Engineer: The target is an HTH marR-type domain-containing protein from Bdellovibrio, possibly just one domain of it: MSNEIPESLRLFLRRNINSVSLLDVLFLLKRGAPQTWSPEELSVEMRTNKSYAASQLAELQALNLIHLDGTKYIYDPSPQDREMIEALESLYNSRRSTVINFIYSQPIDSIRDFADAFKIKKD

The starting nanobody, numbered sequentially along its chain, is: QVQLVESGGGLVQAGGSLRLSCAASGNISSLREMGWYRQTPGSQRELVATISYSRYTPAGNTNYVDSVKGRFTISGDNAKNTVYLQMSSLKPEDTAVYYCNLLAYVPGEGRYYDYWGQGTQVTVSS

Here is the predicted structure of the unmutated complex.
């Protein structure tokens, strides 16, 4: 019984994916390719607010996993990242808790989704 | 102790419909996701559909594998820890044991943990 994530996928997650929310957005855009997404369209699809959707798209763009095609974003990673993302999606679908627990076990970014949730609620 | 109670499986003709349900009971402190998987003899358990909850997606974010998109609908009641799978336009290749899955935070272990039902047989005859 192996619950381990291959080293290459661990490195990819460490470099690019600091939250489960960001991973979910990445796979949503991948599955919809070549569909483009505005922050508003993404917010409706994910049932979240536009500000948060915009932040997730901006982060994925900064990682060079999506790019702006006119006024909307499209899934467009490098060939190397594309192969890694395909392998990661397969792993995520088959060993979901293992991937989620890895993301949350990372020291600095393990609470990123939680911290972002508190920022939305304006005190 | 978390327990999953599945129902709704059975025999159906191709083109027919079934509705699976799964209720989770026990000490569930923070539900992250519920879902359905299926398995045929000699194969690995395969994801069918999930519904995931977070502060940013309180109504639930659904995910489906390509082979069931447009035919199956997952829905849930997070407050009751219950998930449903409406299966329509069933095909013989949908024949499998369907397992309910729940992913929840376990405070005593400090991590998310998978819980599984015992499975329910779905058989689609031609």
């Amino acid at each position: 019984m192996s619950n381990e994530i291959p080293e290459s996928l661990r490195l990819f997650l460490r470099r690019n994916i600091n939250s489960v929310s960001l991973l979910d957005v990445l796979f949503l855009l991948k599955r919809g390719a070549p569909q483009t997404w505005s922050p508003e369209e993404l917010s409706v699809e994910m049932r979240t607010n536009k500000s948060y959707a915009a932040s997730q798209l901006a982060e994925l763009q900064a990682l060079n996993l999506i790019h702006l095609d006119g006024t909307k974003y499209i899934y467009d990673p490098s060939p190397q990242d594309r192969e890694m993302i395909e392998a990661l999606e397969s792993l995520y679908n088959s060993r979901r808790s293992t991937v989620i627990n890895f993301i949350y076990s990372q020291p600095i970014d393990s609470i990123r989704d939680f911290a972002d949730a508190f920022k939305i609620k304006k005190d | 102790q978390v327990q999953l109670v599945e129902s709704g499986g059975g025999l159906v003709q191709a083109g027919g419909s079934l509705r699976l349900s799964c209720a989770a009971s026990g000490n569930i402190s923070s539900l992250r996701e519920m879902g359905w998987y299926r398995q045929t003899p000699g194969s690995q358990r395969e994801l069918v559909a999930t519904i995931s909850y977070s502060r940013y997606t309180p109504a639930g974010n659904t995910n489906y594998v390509d082979s069931v998109k447009g035919r199956f609908t997952i829905s849930g009641d997070n407050a009751k820890n219950t998930v449903y799978l409406q299966m329509s336009s069933l095909k013989p290749e949908d024949t499998a044991v369907y397992y309910c899955n729940l992913l929840a935070y376990v405070p005593g272990e400090g991590r998310y943990y998978d819980y599984w039902g015992q499975g329910t047989q779905v058989t689609v005859s031609s």

Analyst: All the structures and binding effects we discuss are computed predictions, not measurements.

Engineer: How does T57N in the binder's CDR2 rate: helpful, harmful or neutral?

Analyst: Harmful, by prediction. T57 only grazes the target's M46 and R47, and with asparagine no reliable pose emerges. Threonine's branched side chain may help shape the loop. We keep the starting design.

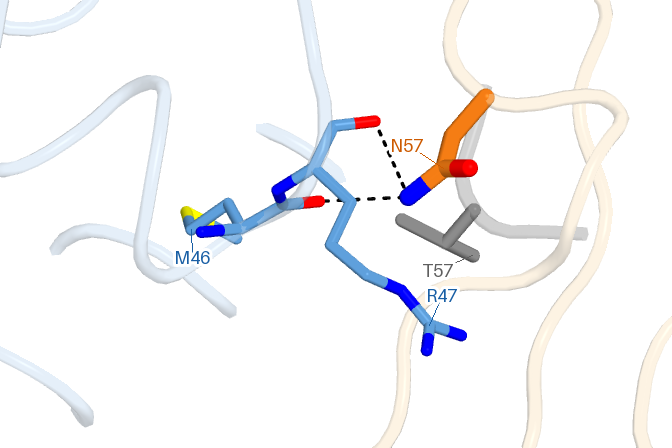
T57N beside the target's M46 and R47, with the old side chain gray, the new one orange and target residues blue. Only one of the repeated predictions is pictured each time, with dashes for its possible hydrogen bonds; only those that persist from model to model count as bonds in the text.

Engineer: Is S52R, also in CDR2, an upgrade?

Analyst: Yes, a predicted upgrade. Serine has no steady target contact, whereas arginine forms a salt bridge with the target's D24 and a hydrogen bond to its Y92. These apparently outweigh the like charge of the target's nearby R96. The pose shifts, and the binder's T50 stops packing on R96. This becomes the best design so far.

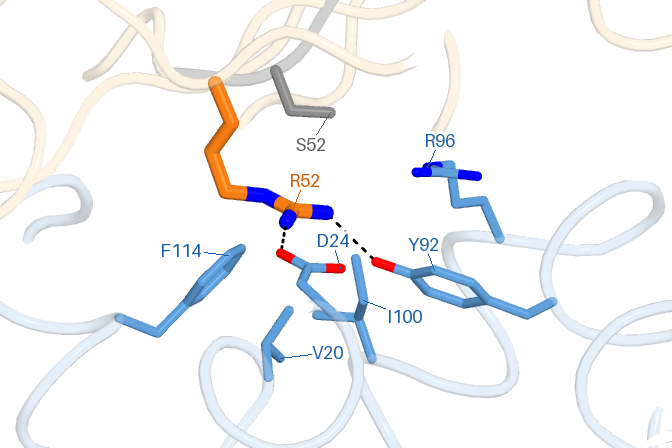
S52R with the target's D24, Y92 and R96.

Engineer: Will the target be bound less tightly if we add T50W in CDR2?

Analyst: No, more tightly, the prediction says. Threonine now hardly reaches the target's R96, while tryptophan packs on both R96 and D24, its broad ring probably filling spare room. Elsewhere, the binder's A59 gains packing on the target's R47, and framework N63 loses a hydrogen bond to the target's R31. We carry W50 forward with R52.

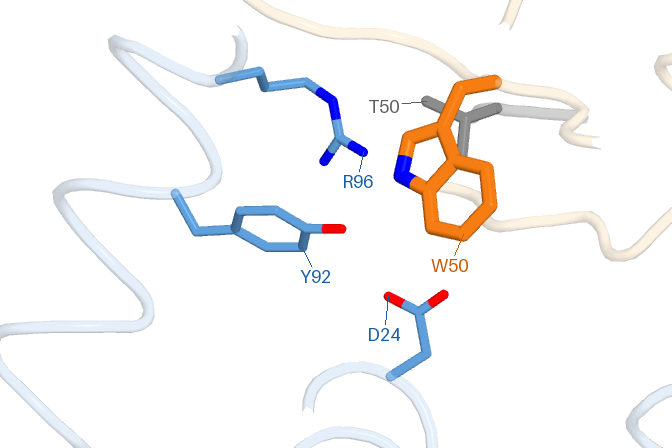
T50W with the target's D24, Y92 and R96.

Engineer: Does Y112F in CDR3 tend to improve or spoil binding?

Analyst: It seems to do neither in the model. Both rings pack on the target's I100, N101 and Y104, and the backbone hydrogen bond to N101 survives, so the hydroxyl looks dispensable. The pose shifts, phenylalanine also reaches the target's F114 and F118, and the binder's N63 regains its hydrogen bond, all without net benefit. Y112 stays.

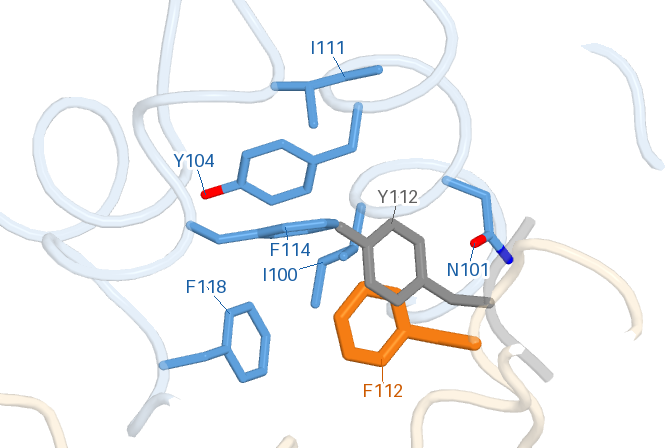
Y112F with the target's I100, N101, Y104, F114 and F118.

Engineer: What would you anticipate from I51L in CDR2?

Analyst: A large predicted decline, with no dependable pose. I51 has no steady target contact, so contacts don't explain it. It lies between the binder's W50 and R52, and its shape may help position them. We keep isoleucine.

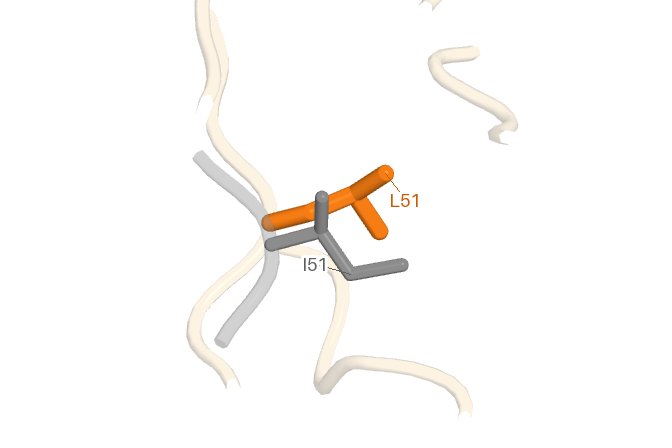
I51L, with no target residue close enough to be drawn.

Engineer: What happens when the binder carries Y56M in CDR2?

Analyst: Predicted binding deteriorates. Methionine keeps both the backbone hydrogen bond to the target's T48 and the packing on its Y52. The pose shifts, though, and the binder's Y112 loses packing on the target's N101, while N63 regains its hydrogen bond. A rigid ring may suit this spot better than a flexible chain, so Y56 stays.

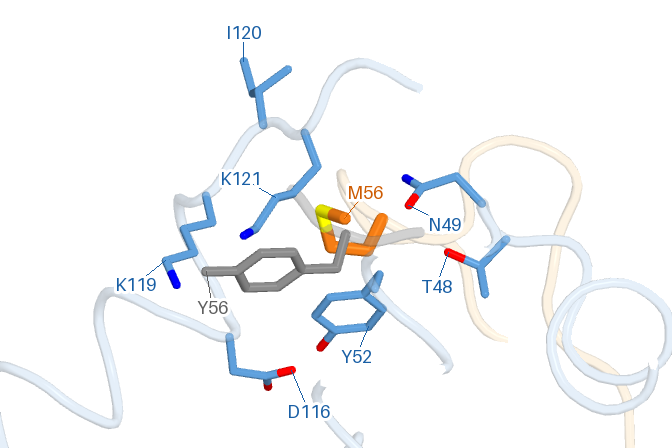
Y56M with the target's T48, N49 and Y52.

Engineer: Does R52E in the binder help, hurt or make no difference?

Analyst: It is predicted to hurt badly. Arginine links to the target's D24 and Y92, whereas the glutamate mutant has no trustworthy pose. An acid might seem to suit the target's R96, but it would probably repel D24. R52 stays.

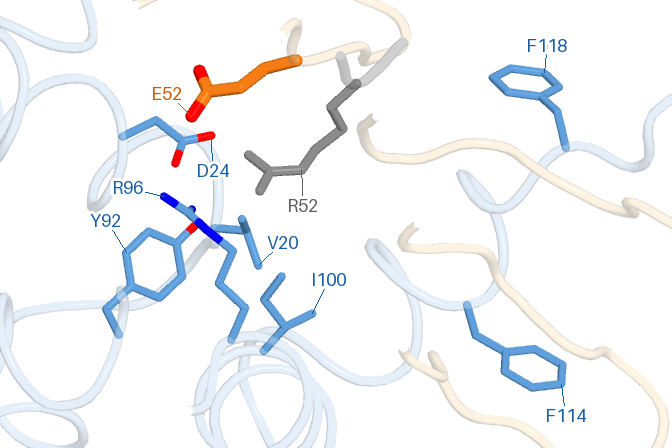
R52E with the target's D24, Y92 and R96.

Engineer: Is Y112R an upgrade over the best design so far?

Analyst: No, it is a steep predicted downgrade. Tyrosine lies against the target's I100, N101 and Y104, and with arginine the model cannot place the binder confidently. Since phenylalanine is tolerated, this largely hydrophobic patch seems to prefer a ring to a charge. We keep Y112.

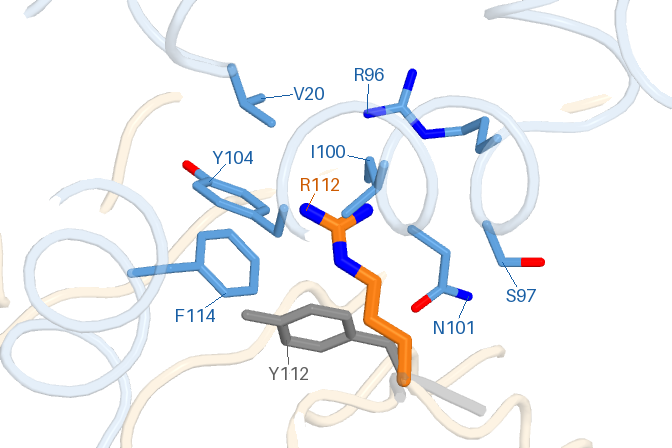
Y112R laid onto the earlier design's pose, with the target's I100, N101 and Y104.

Engineer: Will L31I in CDR1 loosen binding?

Analyst: Yes, binding is expected to be looser. Neither side chain touches the target steadily, so the contacts offer no explanation. The pose shifts, perhaps because branching nearer the backbone alters the loop. L31 stays.

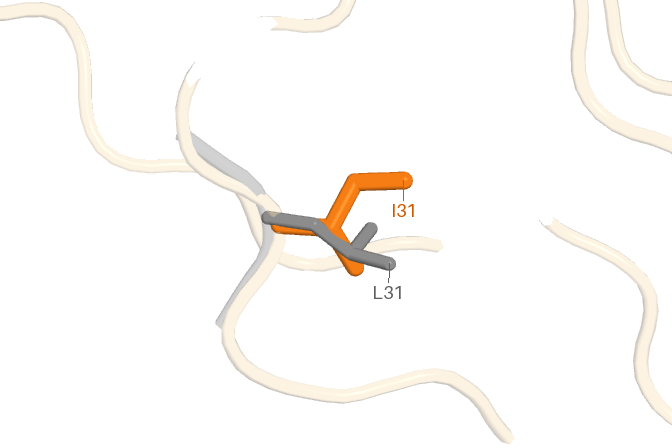
L31I, with the old binder laid onto the new pose and no target residue close enough to be drawn.

Engineer: Does R52K in the binder improve or spoil things?

Analyst: It spoils predicted binding severely, leaving no reliable pose. Lysine keeps the positive charge, so charge alone seems insufficient. Arginine's longer reach and flat, hydrogen-bonding tip may be what lets it engage the target's D24 and Y92 together. We keep R52.

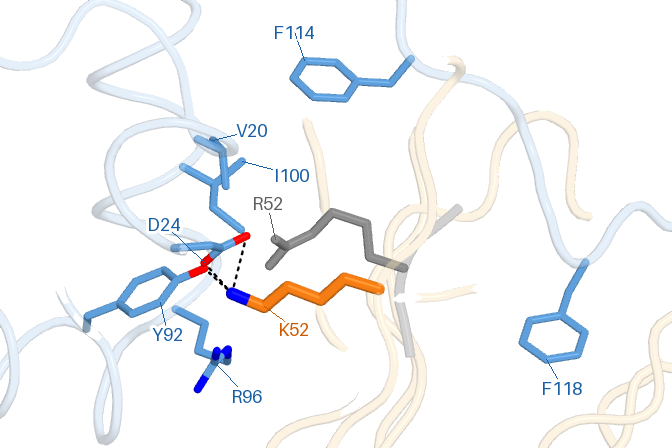
R52K with the target's D24, Y92 and R96.

Engineer: What would you expect from R52Y at the same position?

Analyst: A sharp decline in computed binding, again without a credible pose. Tyrosine offers bulk and a hydroxyl, but cannot replace the salt bridge to the target's D24. That fits a need for both arginine's charge and its geometry, so R52 remains.

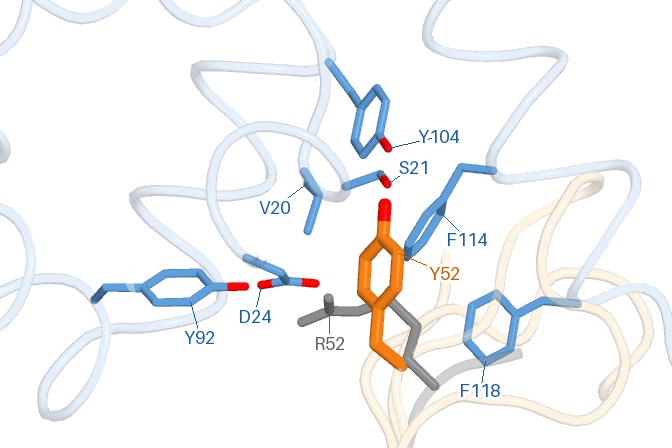
R52Y laid onto the earlier design's pose, with the target's V20, D24 and Y92.

Engineer: What happens to binding with P58Y in CDR2?

Analyst: It deteriorates greatly in the prediction. Proline only brushes the target's R47, while tyrosine packs on it and makes a backbone-to-backbone hydrogen bond with it, in a shifted pose. Those added contacts don't explain the decline, though losing proline's rigidity might. P58 stays.

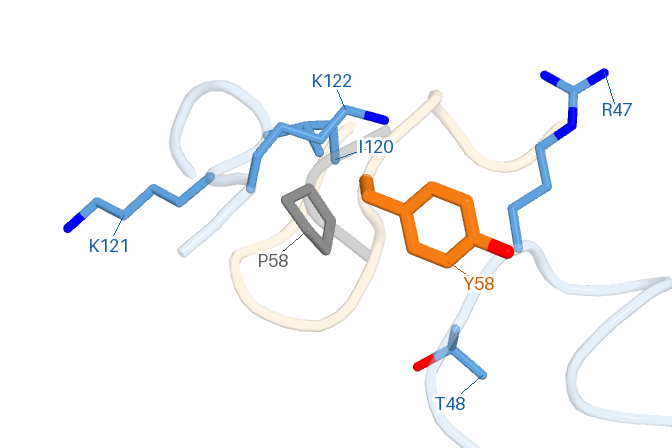
P58Y with the target's R47 and T48.

Engineer: How do you rate I51K in the binder?

Analyst: Very harmful, as modelled, with no convincing pose. There is no steady target contact at I51 to lose. With leucine also faring poorly, the likelier cause is disturbed packing within the binder, where a charge would be awkward. We keep I51.

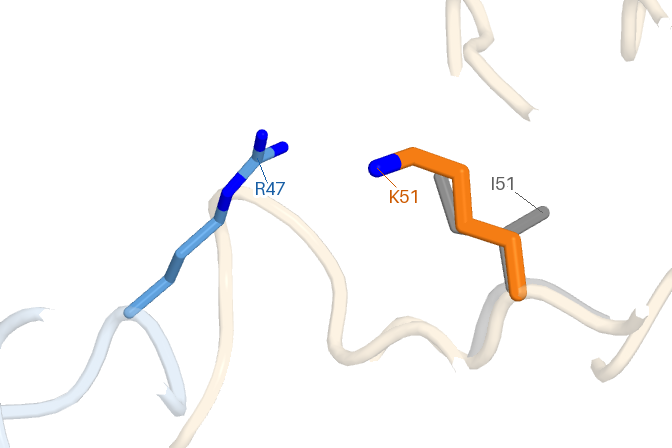
I51K with the target's R47.

Engineer: Is W50Y an upgrade for the binder?

Analyst: No, a predicted downgrade. Tyrosine still packs on the target's R96, but trades packing on D24 for a hydrogen bond to it. The pose shifts and the binder's N63 regains its hydrogen bond. Tryptophan's larger surface seems worth more than these polar contacts, so W50 stays.

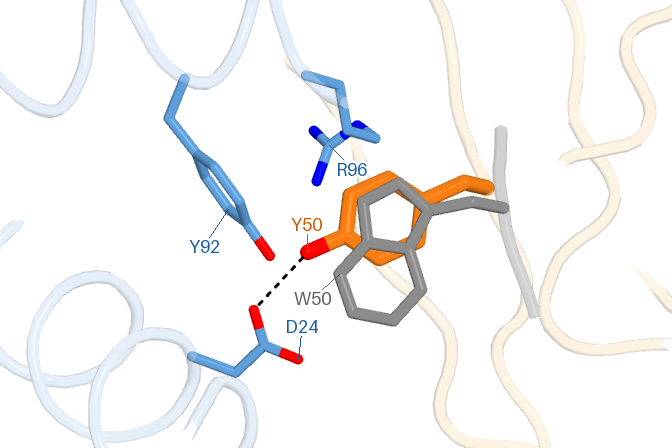
W50Y with the target's D24, Y92 and R96.

Engineer: Will the target be held less tightly after R32D in CDR1?

Analyst: No, it is predicted to be held more tightly. R32 packs on the target's V20 in the starting design, but has no steady contact in the best design so far, and neither does aspartate. The binder's N63 regains its hydrogen bond to the target's R31, and Y112 loses packing on the target's N101. Both also happen with Y56M, so they don't explain the gain. A longer-range charge effect is possible. We keep D32.

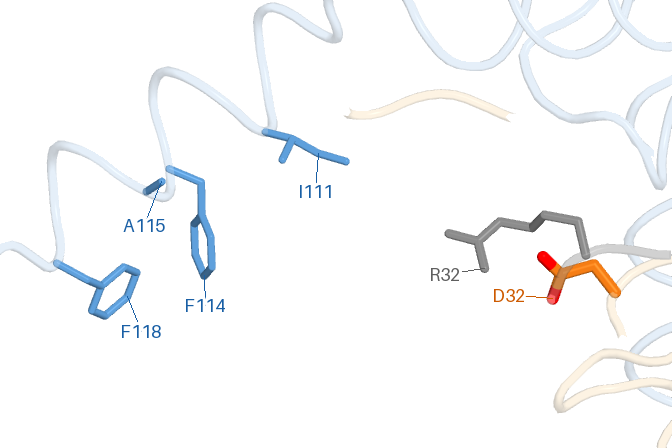
R32D with the target's I111, F114, A115 and F118.

Engineer: Which design comes out best overall?

Analyst: The one carrying S52R, T50W and R32D. Its predicted binding is far better than the starting design's, with moderate confidence in the interface. Its sequence is: QVQLVESGGGLVQAGGSLRLSCAASGNISSLDEMGWYRQTPGSQRELVAWIRYSRYTPAGNTNYVDSVKGRFTISGDNAKNTVYLQMSSLKPEDTAVYYCNLLAYVPGEGRYYDYWGQGTQVTVSS

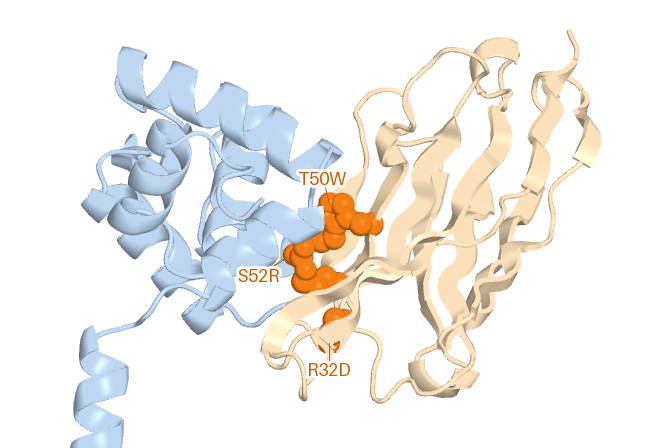
The whole final complex, with the target pale blue, the binder pale orange and side chains that differ from the start as orange spheres.

Engineer: What does this target want from a binder?

Analyst: The predictions favor arginine at binder position 52, engaging the target's D24 and Y92, and tryptophan at 50, covering its D24 and R96. They favor an aromatic ring at 112 against the target's I100 and Y104, tyrosine over methionine at 56 against its Y52, and aspartate over arginine at 32.

Other modelled contacts go untested by any change. The binder's E33 forms a salt bridge with the target's R96, its L103 packs on the target's S97 and I100, and its A59 and G60 make backbone hydrogen bonds to the target's R47.

The predictions argue against glutamate, lysine or tyrosine at binder position 52, tyrosine at 50 and arginine at 112. They also favor leaving the binder's L31, I51, T57 and P58 alone: these touch the target little or not at all, yet even conservative changes among them weaken predicted binding.